The starting design is a 121-residue nanobody (VHH) directed at a Streptomyces alpha/beta fold hydrolase, whose sequence here may represent a single domain.

Target: MAESVAHYDWGGDGPPLVLLHGLAGYAGEWEAVAVRLRARGHRVVAMDLRGHGDSERKPGDTGASAHARDVAGLLDRLGLGPAVLVGQSLGGRVALRTAHEHPRLVRALALVEADARPASDVRPT

Starting design: QVQLVESGGGLVQAGGSLRLSCAASGFTLSDNNVWWYRQAPGKEREWVAAIDWDDTRIWYADSVKGRFTISRDNAKNTVYLQMNSLKPEDTAVYYCNVPKGPIVIYGGDYWGQGTQVTVSA

Predicted structure:
Amino acid sequence: MAESVAHYDWGGDGPPLVLLHGLAGYAGEWEAVAVRLRARGHRVVAMDLRGHGDSERKPGDTGASAHARDVAGLLDRLGLGPAVLVGQSLGGRVALRTAHEHPRLVRALALVEADARPASDVRPT
Amino acid sequence: QVQLVESGGGLVQAGGSLRLSCAASGFTLSDNNVWWYRQAPGKEREWVAAIDWDDTRIWYADSVKGRFTISRDNAKNTVYLQMNSLKPEDTAVYYCNVPKGPIVIYGGDYWGQGTQVTVSA
């Protein structure tokens, strides 16, 4: 039985977004961004990548395919695919790998820089 | 000139129906996601519904699910919002919006002027 990753869910009825944090981060760092995206109509979920936050902290495999399977598993468990993946740094690489390996689950990508700007200024790429 | 124009609003009694249109000129709606928002007096604009560029995905706010239907007519470069079983709380100015990218925060490049919907008890 596959283990689920931990996640935050701000709810929402509109087009789904999955937010993917960078190295040494966790899903809760997205809160300000998530609140604004939710107010705009999105369904907003943020995932703790394996090895981070409340997900398994000592995973045996930290490779890109393992991260991509975690994203795909979350989307399947929540019934959210296809979704837009919003990724910062490591999360951006995870988003790209997920789009490559699970293309039917990924609507589009928004790759964000390690930018100190408020989340409301995040630009899609 | 790039333009979105909403139409079809009006005064209707509770339980009635209206169909709103969002017609584009200067660009093609078939290549774009189209979102509907509404704003009641004194309230923040709230999201109502969205249709994906390829029509495979349609989303509704819980408050309108089962009562409103969004659709697209590519030949007329128009998106519709069919509103049935209208309630007084649906009273608002309705706006269509075409976001610039996959995340609405950076969208809103094209907005119409809005069309008033008033639902009397």
């Amino acid at each position: 039985m596959a283990e689920s990753v931990a996640h935050y869910d701000w709810g929402g009825d509109g087009p789904p977004l999955v937010l993917l944090h960078g190295l040494a981060g966790y899903a809760g760092e997205w809160e300000a961004v998530a609140v604004r995206l939710r107010a705009r109509g999105h369904r907003v979920v943020a995932m703790d990548l394996r090895g981070h936050g409340d997900s398994e902290r000592k995973p045996g495999d930290t490779g890109a395919s393992a991260h991509a399977r975690d994203v795909a598993g979350l989307l399947d468990r929540l019934g959210l695919g296809p979704a837009v993946l919003v990724g910062q740094s490591l999360g951006g690489r995870v988003a790209l790998r997920t789009a490559h390996e699970h293309p039917r689950l990924v609507r589009a990508l928004a790759l964000v820089e390690a930018d100190a700007r408020p989340a409301s200024d995040v630009r899609p790429t | 000139q790039v333009q979105l124009v909403e139409s079809g609003g009006g005064l209707v009694q509770a339980g009635g129906s209206l169909r709103l249109s969002c017609a584009a000129s200067g660009f093609t709606l078939s290549d774009n996601n189209v979102w509907w928002y509404r704003q009641a007096p004194g309230k923040e604009r709230e999201w109502v519904a969205a249709i994906d560029w390829d029509d495979t995905r349609i989303w509704y706010a819980d408050s309108v699910k089962g009562r409103f239907t969004i659709s697209r007519d590519n030949a007329k470069n128009t998106v519709y919002l069919q509103m049935n079983s209208l309630k007084p709380e649906d009273t608002a100015v309705y706006y269509c919006n075409v976001p610039k990218g996959p995340i609405v925060i950076y969208g809103g490049d094209y907005w119409g002027q809005g069309t008033q919907v008033t639902v009397s008890a």

All structures and outcomes come from computational prediction, and none has been measured experimentally. Numbering is sequential along each chain rather than by an antibody scheme.

The binder's Trp35 (CDR1), Trp47 (framework), Ala50 and Trp59 (CDR2) cover target residues Asp13 to Pro16, Gly41 and His42. Binder Tyr37 hydrogen-bonds to the backbone of target Arg40, and binder Asp52 forms a salt bridge with target Arg107. CDR3 lies against the target's helical Leu37 and strand residues Val84, Ala108 and Ala110. Each design is compared with its parent, the best design so far.

## Design 1

The mutations are p.Leu29Ile and p.Val34Gly in CDR1 and p.Tyr106Phe in CDR3. Leu29 and Val34 make no consistent target contact, while Tyr106 grazes target Ser120 and Asp121. This design is predicted to bind better and becomes the parent. Phe106 packs against target Val86 and Val112, and binder Arg57 gains a hydrogen bond to the target's Pro82 backbone. Losing the hydroxyl may suit the ring to these nonpolar neighbors, although no mutation is isolated.

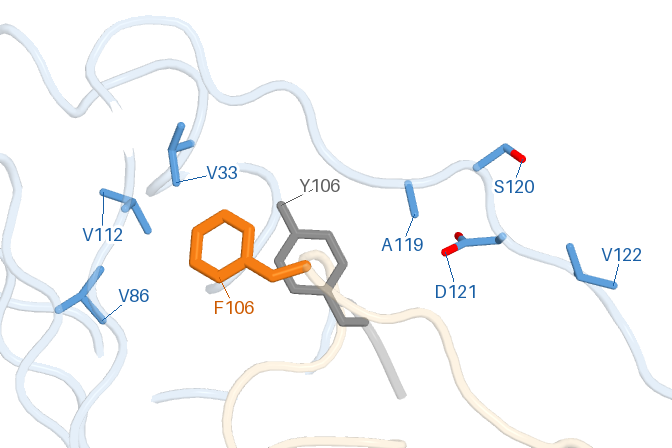
p.Tyr106Phe near target Val86 and Val112, with the old side chain gray, the new one orange and target residues blue. In every panel, a dashed line is a polar contact in that particular model; the description keeps to bonds found in a majority of the models.

## Design 2

In CDR2, p.Ala50Ile enlarges a residue resting on target Pro15. It is computed to be strongly unfavorable. Ile50 additionally reaches target Gly41, but the binder shifts: its Tyr37 loses packing with target Arg40, and its Trp47 with target Asp13 and Gly14. There is probably too little room for the branched side chain.

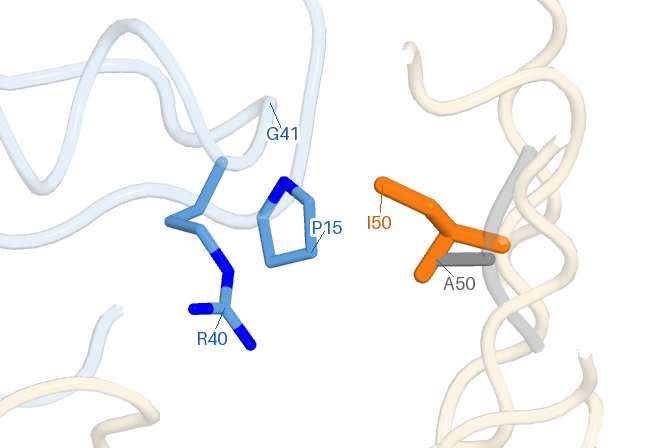
p.Ala50Ile beside target Pro15, Arg40 and Gly41.

## Design 3

The CDR1 mutation p.Trp35Asp removes a ring lying against target Pro15 and His42. It is predicted to impair binding severely, and no reliable binding mode emerges. A short, charged group presumably cannot replace the broad indole surface.

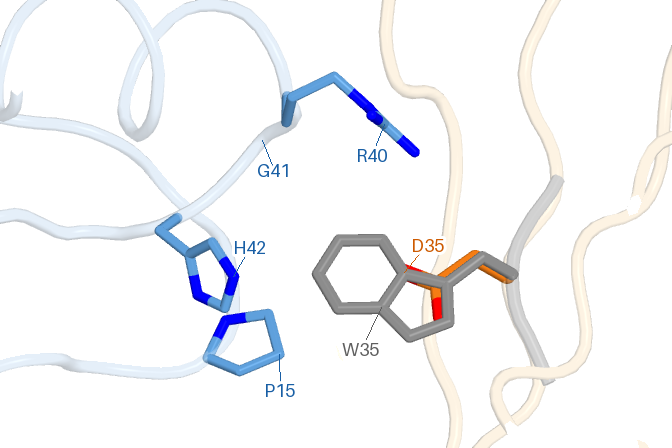
p.Trp35Asp overlaid on the parent's pose, near target Pro15 and His42.

## Design 4

This design combines p.Asp31Asn (CDR1), p.Thr56Asp (CDR2) and p.Val104Ala (CDR3). Of the old residues, only Val104 consistently touches the target, at Arg40. The combination is expected to enhance affinity and is carried forward. Ala104 only brushes Arg40, while binder Ile103 gains contact with target Leu17. The smaller residue may let CDR3 settle, though the other mutations could contribute indirectly.

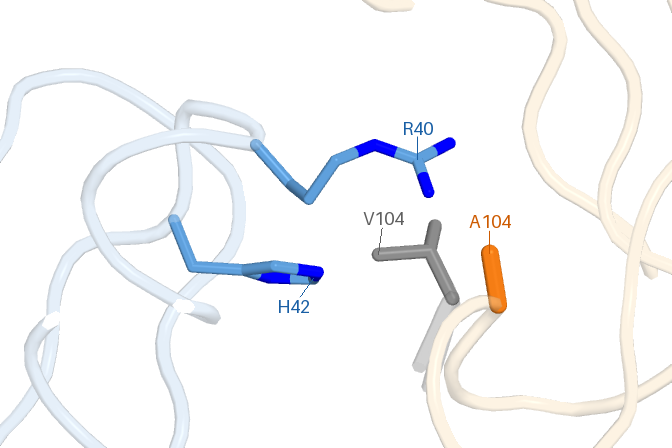
p.Val104Ala beside target Arg40 and His42.

## Design 5

Here p.Arg57His (CDR2) accompanies p.Asn97Glu and p.Ile105Met (CDR3). Arg57 packs and hydrogen-bonds with target Pro82, Asn97 hydrogen-bonds to target Arg40, and Ile105 contacts target Arg36, Leu37 and Pro118. The design is predicted to bind worse. Glu97 forms a salt bridge with Arg40, but His57 lacks the hydrogen bond and Met105 misses Pro118. Binder Asp54 and Phe106 also part from target Arg107 and Val86, respectively. These losses plausibly outweigh the gains.

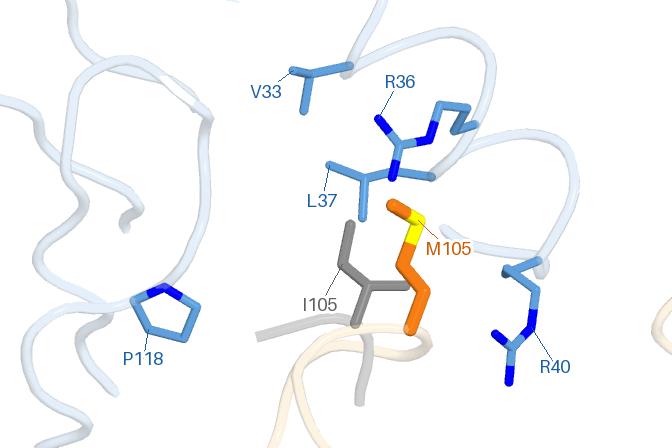
p.Ile105Met near target Arg36, Leu37 and Pro118.

## Design 6

On its own, p.Arg57Gly deletes the side chain bonded to the target's Pro82 backbone. It is expected to reduce affinity. Gly57 merely skims target Arg107, and new contacts elsewhere apparently do not make up for releasing Pro82.

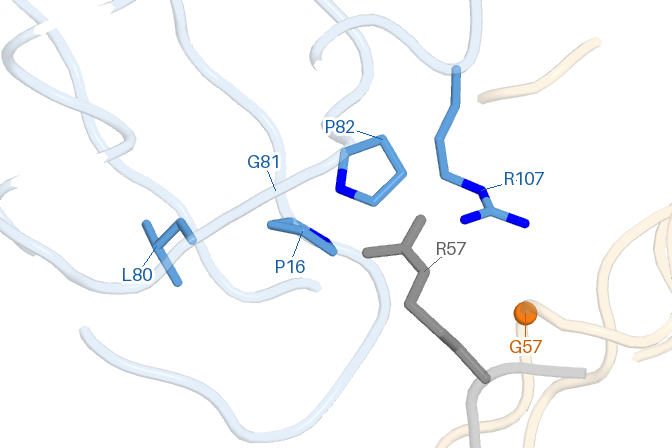
p.Arg57Gly near target Pro82 and Arg107.

## Design 7

The mutations p.Trp35Ile, p.Arg57Trp and p.Asp109Trp span all three CDRs. Trp35 covers target Pro15 and His42, Arg57 holds target Pro82, and Asp109 forms a salt bridge with target Arg40. Together they are predicted to be highly damaging, leaving the binder's placement uncertain. Each removes potentially useful chemistry, so the cause cannot be assigned.

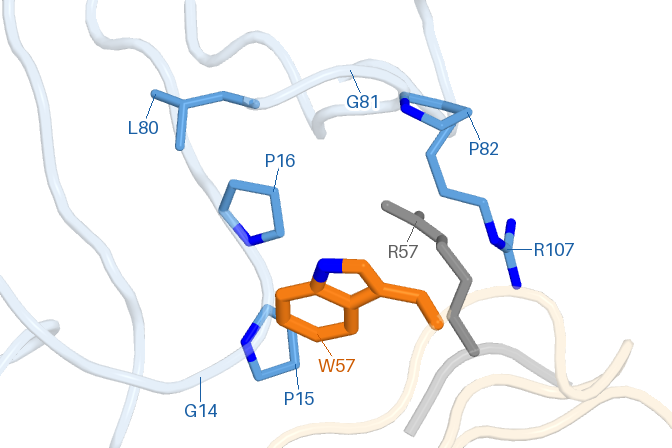
p.Arg57Trp overlaid on the parent's pose, near target Pro82 and Arg107.

## Design 8

This design carries p.Ala50Gly, p.Ile103Val and p.Asp109Tyr. In the parent, Ala50 touches target Pro15, Ile103 touches target Leu17 and Val84, and Asp109 pairs with target Arg40. It is predicted to bind far worse, with no dependable model of the complex. Trimmed nonpolar side chains and the lost charge may all contribute.

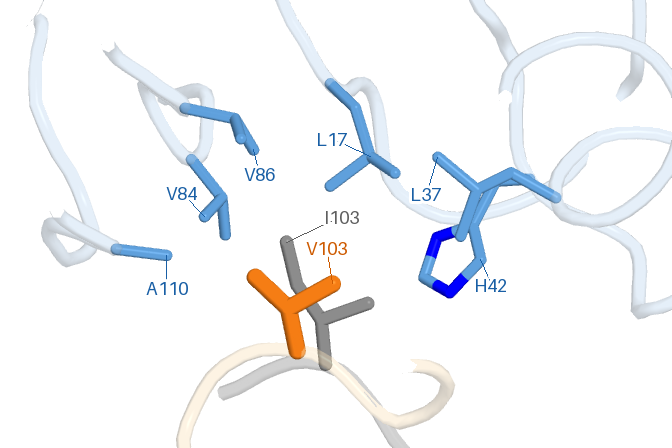
p.Ile103Val among target Leu17, Val84 and Ala110.

## Design 9

In CDR3, p.Asp109Glu lengthens the acidic side chain paired with target Arg40. The mutation is predicted to be tolerated, with little change, and the parent is retained. Glu109 keeps the salt bridge, suggesting that either acid can reach its partner.

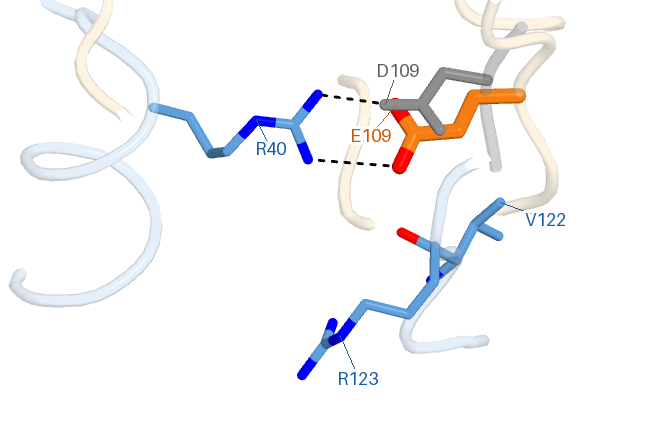
p.Asp109Glu near target Arg40, Val122 and Arg123.

## Design 10

The CDR2 mutation p.Trp59His shrinks the ring spanning target Gly14, Pro15 and Pro16. A large reduction in affinity is expected. His59 no longer reaches Pro16, and binder Arg57 loses its hydrogen bond to target Pro82. The indole may both cover the loop and help position Arg57.

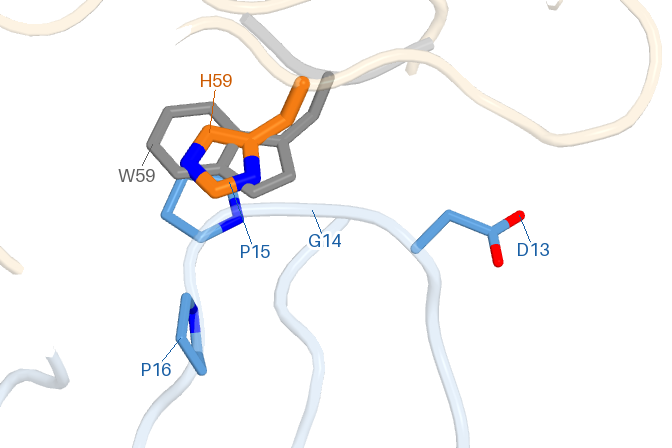
p.Trp59His along target Asp13 to Pro16.

## Design 11

Here p.Asn33Arg (CDR1) joins p.Ile105Met and p.Asp109Tyr. Asn33 lightly touches target Arg107, Ile105 contacts target Arg36, Leu37 and Pro118, and Asp109 pairs with target Arg40. The set is computed to be very unfavorable, and the binder cannot be placed reliably. Repulsion near Arg107 and removal of the salt bridge are possible causes, neither tested alone.

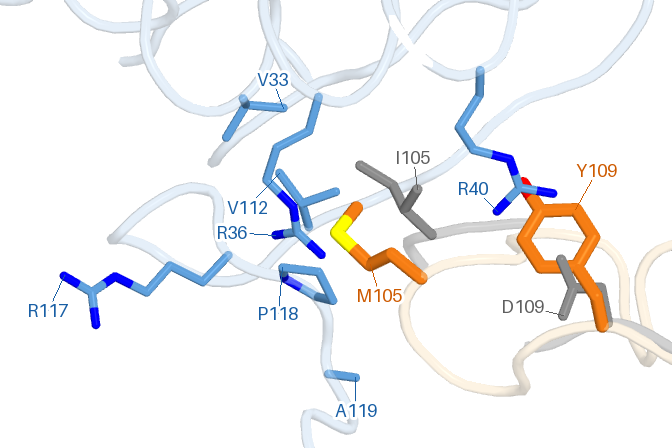
p.Ile105Met and p.Asp109Tyr overlaid on the parent's pose, near target Arg36, Arg40 and Pro118.

## Design 12

With p.Arg57Tyr, an aromatic ring replaces the arginine bonded to target Pro82. This is predicted to impair binding. Tyr57 preserves the packing but not the hydrogen bond, and binder Phe106 leaves target Val86. As with histidine and glycine here, the missing bond is a likely factor.

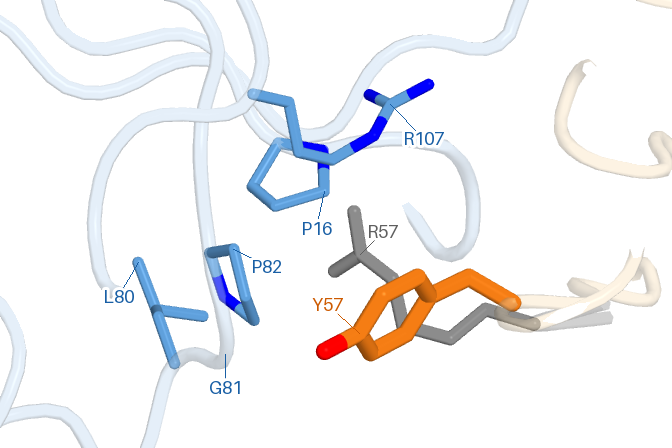
p.Arg57Tyr near target Gly81, Pro82 and Arg107.

## Design 13

The mutation p.Trp59Tyr exchanges the indole over target Gly14 to Pro16 for a phenol. It is computed to be unfavorable. Tyr59 touches the same stretch, yet binder Arg57 again loses its hydrogen bond to target Pro82. Loop coverage alone thus seems insufficient, though it may explain why tyrosine costs less than histidine.

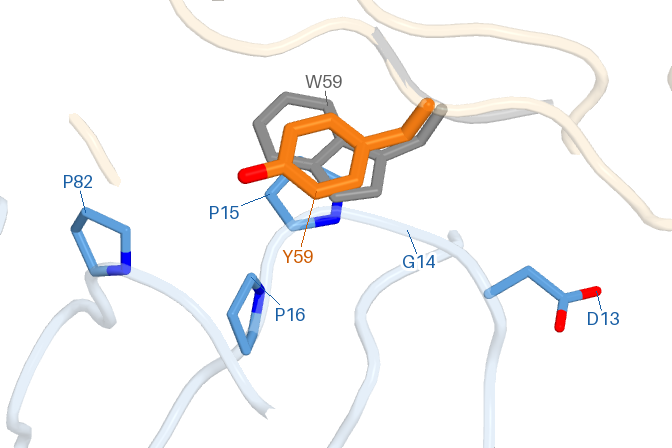
p.Trp59Tyr near target Gly14, Pro15, Pro16 and Pro82.

## Design 14

At the base of CDR3, p.Asn97Gln extends an amide that hydrogen-bonds to target Arg40. The design is predicted to bind worse. Gln97 makes only marginal contact, and binder Tyr37 also loses a hydrogen bond to Arg40. The added methylene probably misaligns this polar network.

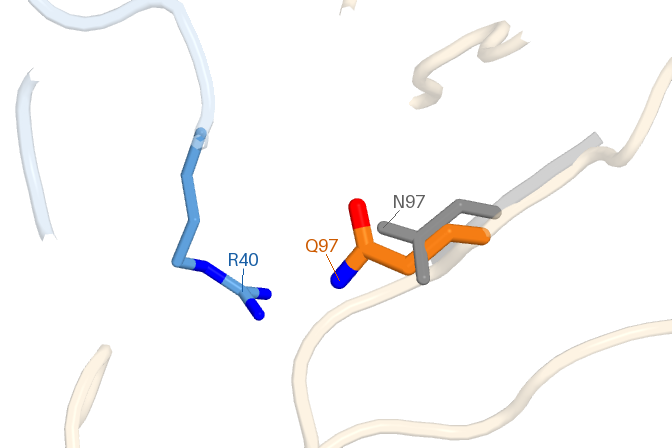
p.Asn97Gln beside target Arg40.

## Design 15

The CDR3 mutation p.Lys100Gly removes a side chain with no persistent target contact. It is predicted to be severely damaging. Gly100 likewise makes none, but binder Phe106 loses target Val86, while binder Ala104 gains backbone hydrogen bonds to target Arg40 and His42. These contacts do not explain so large an effect; greater loop flexibility is one possibility.

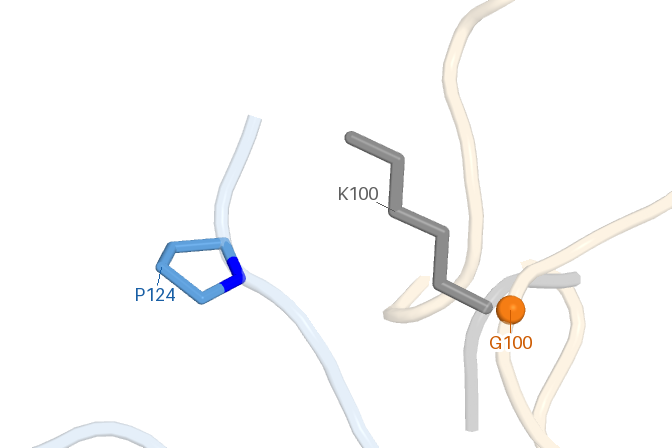
p.Lys100Gly with target Pro124.

## Design 16

The mutations are p.Asn32Trp (CDR1), p.Trp59Gln and p.Ile105Leu. Asn32 has no regular target partner, Trp59 covers target Gly14 to Pro16, and Ile105 meets target Arg36, Leu37 and Pro118. The combination is expected to reduce affinity sharply and yields no trustworthy orientation. Losing Trp59 is a plausible cause given its single substitutions, but the other mutations may contribute.

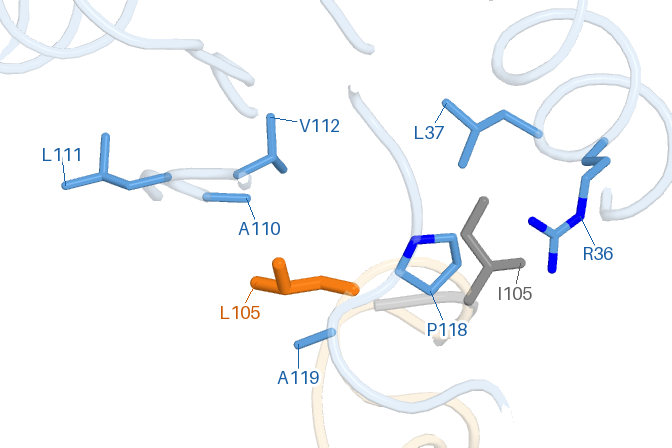
p.Ile105Leu overlaid on the parent's pose, near target Arg36, Leu37 and Pro118.

## Design 17

In CDR1, p.Asn33Tyr replaces a small amide that just reaches target Arg107. It is predicted to improve binding and is kept. Tyr33 packs against target Pro15 and Val84, and binder Asn31 gains a hydrogen bond to Arg107, although binder Asp62 loses its backbone bond to target Asp13. The ring likely helps by bridging the proline loop and the nonpolar strand.

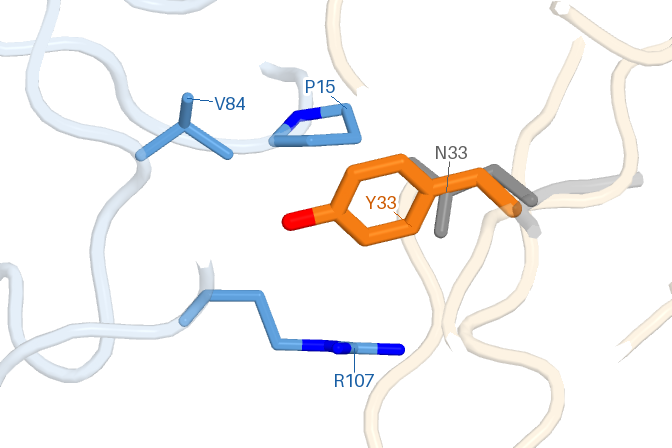
p.Asn33Tyr among target Pro15, Val84 and Arg107.

## Final design and target preferences

Design 17 is the best overall and is predicted to bind far better than the start. It carries p.Leu29Ile, p.Asp31Asn, p.Asn33Tyr, p.Val34Gly, p.Thr56Asp, p.Val104Ala and p.Tyr106Phe.

Final design: QVQLVESGGGLVQAGGSLRLSCAASGFTISNNYGWWYRQAPGKEREWVAAIDWDDDRIWYADSVKGRFTISRDNAKNTVYLQMNSLKPEDTAVYYCNVPKGPIAIFGGDYWGQGTQVTVSA

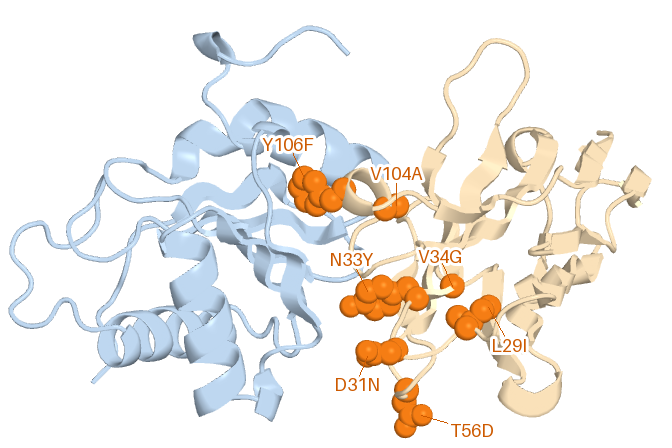
The final complex, with the target pale blue, the binder pale orange and side chains that differ from the start as orange spheres.

The predictions favor broad aromatic side chains around target Pro15, supplied by binder Tyr33, Trp35 and Trp59, with a small Ala50 alongside. Nonpolar binder residues Pro102, Ile103, Ile105 and Phe106 cover the target's hydrophobic strands and helix, although their individual contributions are untested. Among polar contacts, the models favor binder Arg57 at the target's Pro82 backbone, and binder Tyr37, Asn97 and either acid at 109 around target Arg40. Binder Asp52 and Asp54 complement target Arg107.

In the binder, the predictions argue against isoleucine's bulk at 50, smaller replacements for Trp35 or Trp59, loss of Arg57, a longer amide at 97, and glycine at 100, even though that position has no lasting contact with the target.